# Exploring a nanobody interface by mutation

The target is an ORF6C domain-containing protein.

Target sequence: MIKSNEIVGKSTGHVAQKKRTRLMAEMVTSIDELDTRVTSLEDTMRINGTQEYKIHEKGKASVMKVLGGKDTPAYKKLGRKVFSAIWSEFKHYFDIPRYNELPAKRFKDGLKFVETWHTKQELLMNIEELNKGVSND

Starting nanobody (numbered sequentially, not by an antibody scheme): QVQLQESGGGLVQAGGSLRLSCAASGYIDIIDSMGWYRQAPGKEREFVAAITDDGSEFYADSVKGRFTISRDNAKNTVYLQMNSLKPEDTAVYYCAALHYSGDGLNYWGQGTQVTVSS

All structures and outcomes here are computed predictions, not laboratory measurements.

## 1. Positions 52 and 59

In the binder's CDR2, T52 rests against target H56, while Y59 grazes target G49 and T50. What follows from T to R at position 52 and Y to R at position 59?

Prediction: The variant is strongly disfavored by the calculation, so the starting design remains the template, the best design so far. No reliable binding pose emerges. Two long, positive side chains may fit poorly here, particularly near target K60.

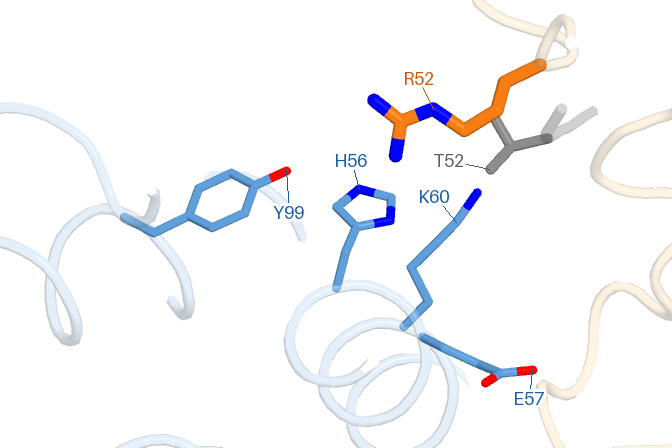
T to R at position 52, with the old side chain gray, the new one orange, and target H56, E57, K60 and Y99 blue. The close-ups each come from a single predicted structure, whose polar contacts are dashed; a bond that most other predictions lack is treated as absent in the text.

## 2. Positions 52 and 58

Binder F58, also in CDR2, lies against target E52, Y53 and H56, sharing the histidine with binder T52. How do T to S at position 52 and F to Y at position 58 fare?

Prediction: The modelled interface deteriorates sharply, and the nanobody cannot be placed with confidence. Removing a methyl group and adding a hydroxyl are small changes, which suggests a sensitive fit around H56.

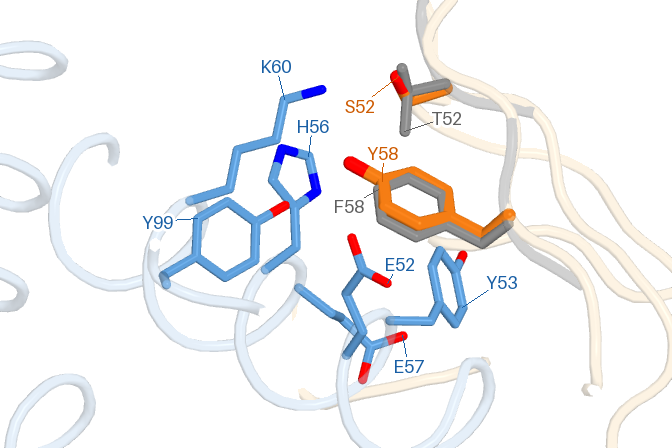
T to S at position 52 and F to Y at position 58, with target E52, Y53 and H56.

## 3. Positions 58 and 102

Binder F58 covers part of a target helix, and G102 in CDR3 just reaches target A61. What is the effect of F to D at position 58 with G to V at position 102?

Prediction: The pair is predicted to impair binding severely, leaving no dependable pose. Aspartate would remove the ring and bring negative charge near target E52, while valine could restrict the loop.

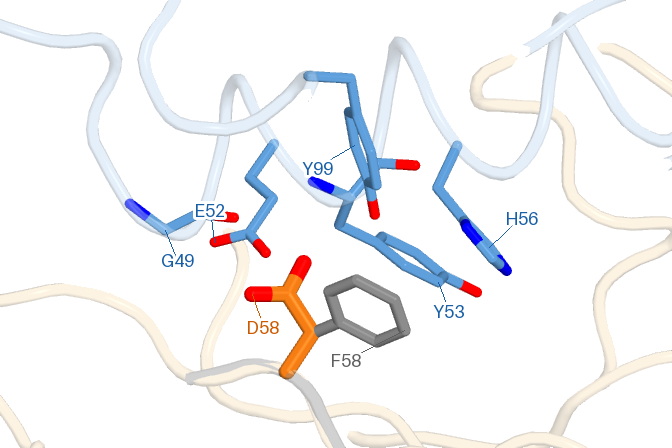
F to D at position 58, overlaid on the template's pose beside target E52, Y53 and H56.

## 4. Positions 52 and 98

Binder T52 contacts target H56, and L98 in CDR3 leans on target E57. What happens with T to N at position 52 and L to H at position 98?

Prediction: The calculation heavily disfavors this variant, and its placement is uncertain. Both mutations put more polar, differently shaped groups at packing positions, so either could be responsible.

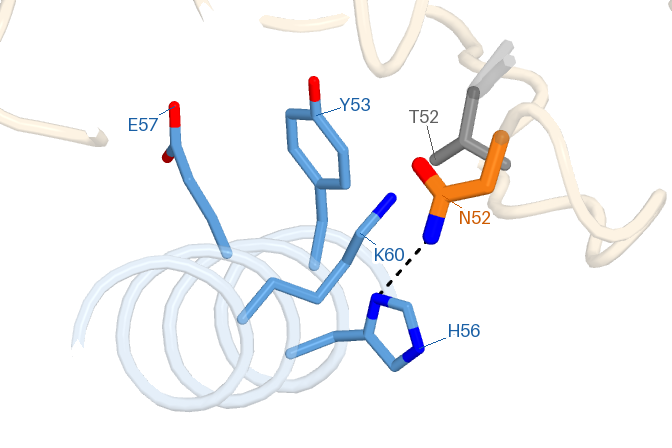
T to N at position 52, with target Y53, H56, E57 and K60.

## 5. Positions 58 and 104

Binder F58 meets target E52, Y53 and H56, whereas G104 in CDR3 has no lasting contact. What comes of F to M at position 58 and G to Q at position 104?

Prediction: The modelled interface deteriorates greatly, with no trustworthy pose. Methionine is hydrophobic but may be a poor substitute for a flat ring. The glutamine's effect cannot be separated out.

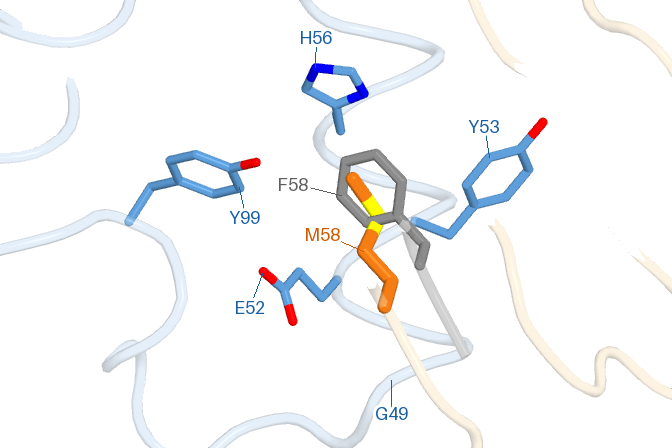
F to M at position 58, with target E52, Y53 and H56.

## 6. Positions 30 and 106

Neither binder I30 in CDR1 nor N106 in CDR3 touches the target consistently. What do I to S at position 30 and N to R at position 106 do?

Prediction: The variant is strongly favored by the calculation and becomes the template. R106 forms a salt bridge with target E57, and S30 brushes target K70 and D71. The backbone of binder I31 gains a hydrogen bond to K70, while binder Y100 shifts its packing from K70 to target K60 and A61.

Binder D32 also no longer sits close to the like-charged E57. Better charge pairing around that glutamate is a plausible explanation, although neither mutation is tested alone.

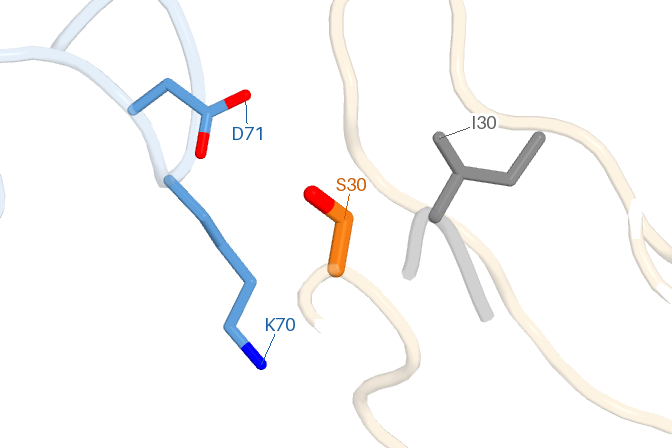
I to S at position 30, with target K70 and D71.

## 7. Positions 58 and 100

Binder Y100 in CDR3 now lies across target K60, A61 and M64 and hydrogen-bonds to the backbone of target E57. Binder F58 still covers E52, Y53 and H56. How do F to L at position 58 and Y to G at position 100 fare?

Prediction: They are predicted to impair binding greatly, and no convincing pose is found. Losing both rings probably strips packing from two stretches of the target helix.

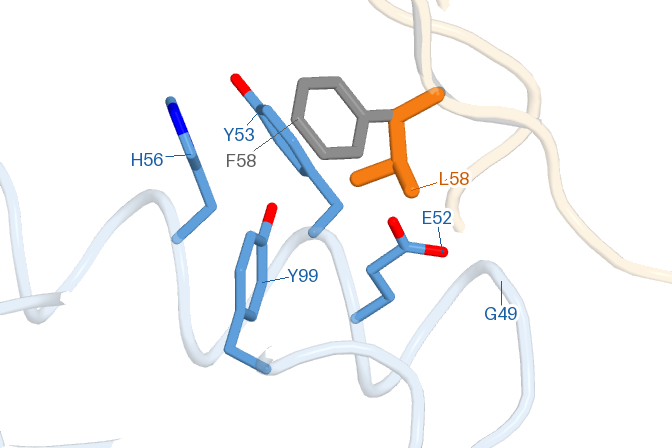
F to L at position 58, overlaid on the template's pose beside target E52, Y53 and H56.

## 8. Positions 58 and 100

The same binder rings sit by target Y53 and M64, respectively. What about F to K at position 58 and Y to W at position 100?

Prediction: This variant is strongly disfavored by the calculation, which settles on no clear arrangement. Lysine puts a flexible, charged chain at an aromatic contact, and tryptophan may be too bulky for its site.

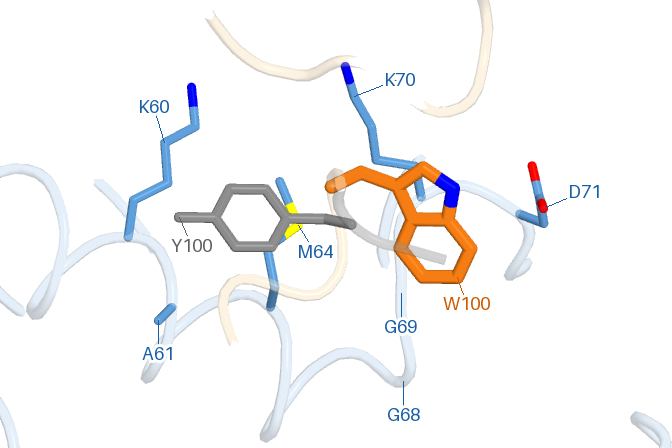
Y to W at position 100, overlaid on the template's pose beside target K60, A61, M64 and K70.

## 9. Positions 32 and 58

Binder D32 in CDR1 rests on target K60 and forms a salt bridge with it, while F58 adjoins target H56. What results from D to Y at position 32 and F to Y at position 58?

Prediction: The modelled interface deteriorates markedly. Y58 keeps the old packing and adds hydrogen bonds to target H56 and Y99. Y32 touches H56 and K60 and hydrogen-bonds to H56.

However, the salt bridge disappears, as do binder I31's bond to K70 and Y100's packing against K60 and A61. These losses apparently outweigh the added hydrogen bonds.

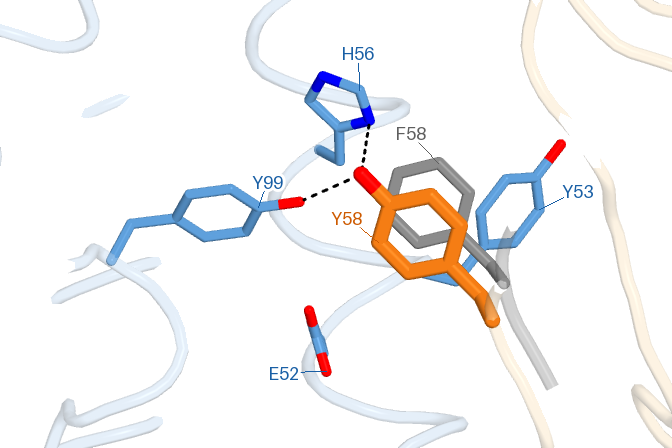
F to Y at position 58, with target E52, Y53, H56 and Y99.

## 10. Positions 52 and 53

In the template's CDR2, T52 only skims target H56, and D53 forms salt bridges with target K60 and K70. What follows from T to Q at position 52 and D to Y at position 53?

Prediction: The mutations are predicted to impair binding severely, and the pose becomes unreliable. Removing the lysines' acidic partner is a likely cost, and the longer glutamine may crowd H56.

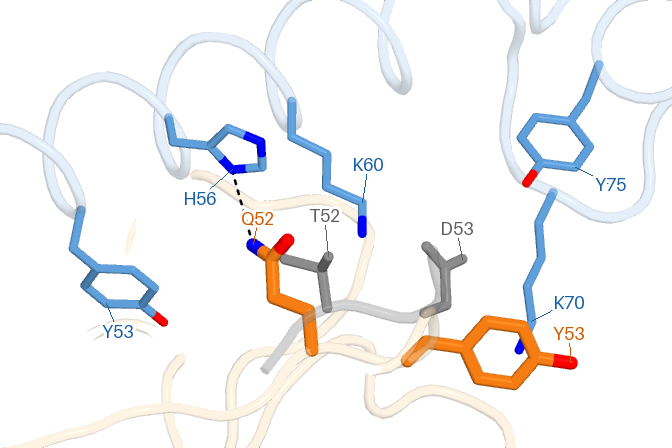
T to Q at position 52 and D to Y at position 53, with target H56, K60 and K70.

## 11. Positions 101 and 104

Binder S101 and G104, both in CDR3, have no regular partner on the target. What is the effect of S to G at position 101 and G to Y at position 104?

Prediction: The modelled interface improves, and both mutations join the template. Y104 lies against target E57 and A61 and hydrogen-bonds to E57. Binder Y100 gains a backbone-to-backbone hydrogen bond with target K70, though binder S33 loses its bond to target Y53.

The new ring plausibly covers unused surface. G101 makes no stable contact but might help the loop adjust.

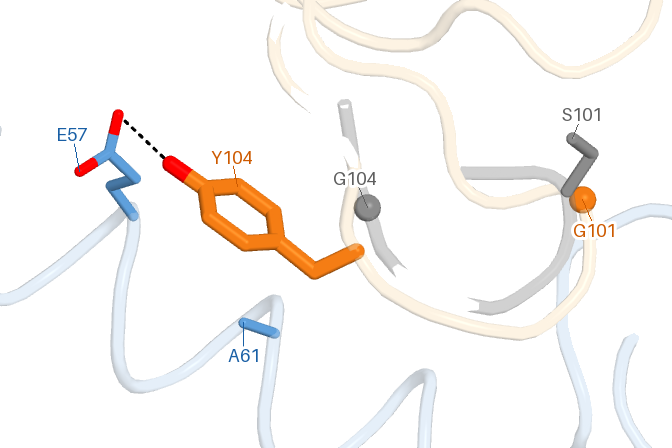
S to G at position 101 and G to Y at position 104, with target E57 and A61.

## 12. Positions 101 and 106

Binder G101 has no steady partner, while R106 pairs with target E57. What happens with G to D at position 101 and R to N at position 106?

Prediction: The calculation strongly disfavors the variant. Neither new residue holds a target contact. The salt bridge is gone, Y104 lets go of E57, and Y100 loses its backbone bond to K70.

Binder S33 and T52 regain contacts with target Y53 and H56, evidently without compensating. This supports a role for R106, though replacing the glycine may also matter.

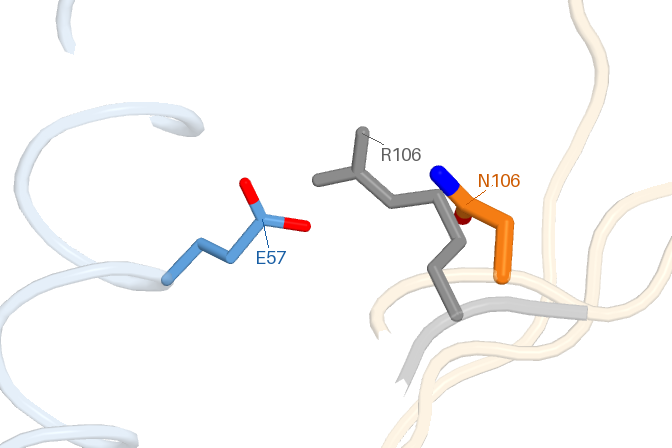
R to N at position 106, with target E57.

## 13. Positions 33 and 100

Binder S33 in CDR1 scarcely reaches target Y53, and Y100 contacts target K60, A61, M64 and K70. How do S to N at position 33 and Y to F at position 100 fare?

Prediction: The pair is predicted to improve binding and is carried forward. N33 hydrogen-bonds to Y53 and K60. F100 keeps the backbone bond to K70 and the packing against K60, A61 and M64. Binder T52 settles against H56, while D53 loses its bridge to K60 and Y104 its packing against E57.

Asparagine's longer reach may explain the gain, and the hydroxyl at position 100 appears dispensable.

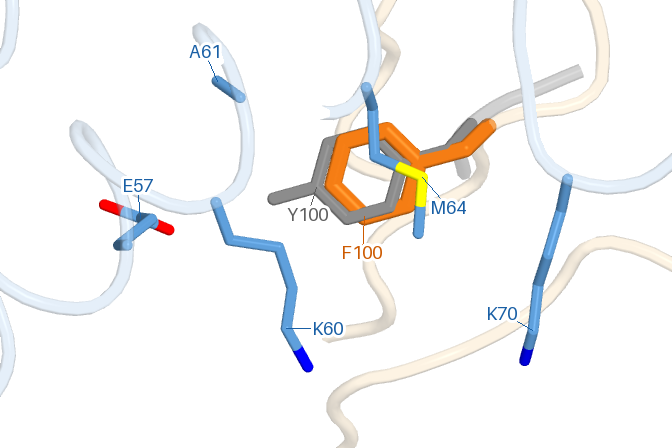
Y to F at position 100, with target K60, A61, M64 and K70.

## 14. Positions 33 and 58

Binder N33 links target Y53 and K60, and F58 also touches Y53. What comes of N to D at position 33 and F to L at position 58?

Prediction: The modelled interface deteriorates steeply, leaving no credible pose. Aspartate lacks the amide's hydrogen-bond donor, but leucine also appears in variant 7, so the missing ring is a recurring suspect.

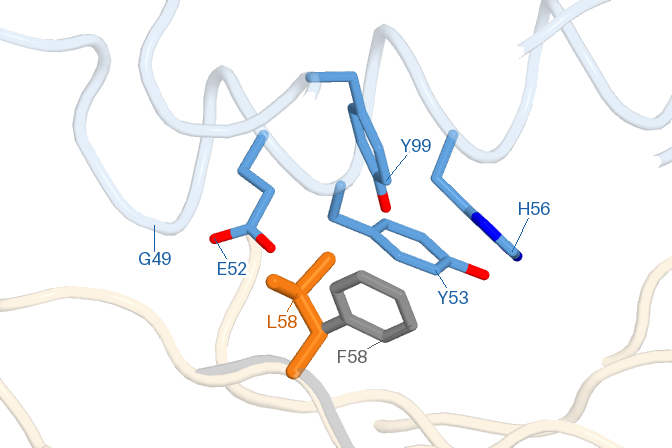
F to L at position 58, overlaid on the template's pose beside target E52, Y53 and H56.

## 15. Positions 57 and 98

The binder's own E57, in CDR2, has no persistent target contact, while L98 rests on the target's E57. What do E to T at position 57 and L to H at position 98 do?

Prediction: The variant is heavily disfavored by the calculation, and the template stands. T57 gains no contact. H98 touches and hydrogen-bonds to target E57, and Y104 packs there again, but binder N33 and F100 both lose contact with target K60. That loss may be the cost, though the contacts do not clearly explain so large a drop.

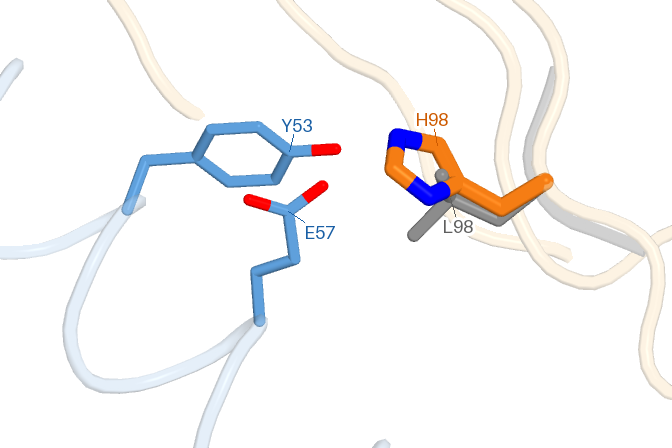
L to H at position 98, with target Y53 and E57.

## The resulting design

The best design is variant 13, which the calculation strongly favors over the start. It carries S30, N33, F100, G101, Y104 and R106.

Final sequence: QVQLQESGGGLVQAGGSLRLSCAASGYIDSIDNMGWYRQAPGKEREFVAAITDDGSEFYADSVKGRFTISRDNAKNTVYLQMNSLKPEDTAVYYCAALHFGGDYLRYWGQGTQVTVSS

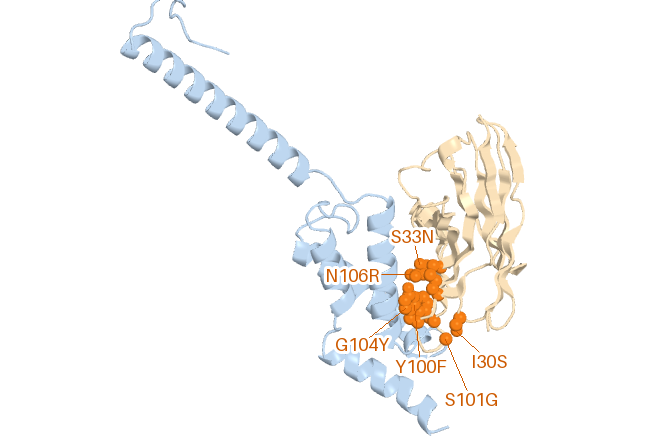
The final complex, with the target pale blue, the binder pale orange and side chains that differ from the start as orange spheres.

## What this target wants from a binder

The predictions favor aromatic packing along the target helix: binder F58 against E52, Y53 and H56, and F100 against K60, A61 and M64. Binder F47 and A50 add packing at target Y53, T52 meets H56, and framework D61 contacts target N48 and G49.

They also favor partners for the target's charges. Target E57 takes a positive side chain at binder position 106, a tyrosine hydrogen bond from 104 and leucine packing from 98. Target K60 and K70 are met by acidic binder residues at 32 and 53, an amide at 33, and backbone hydrogen bonds from 31 and 100.

The predictions argue against replacing binder F58, T52 or L98, or removing the charges at 32, 53 or 106. Every such variant fares far worse, although each carries two mutations, so individual blame is inferred. Extra hydrogen bonds are not favored when they come with lost contacts around target K60.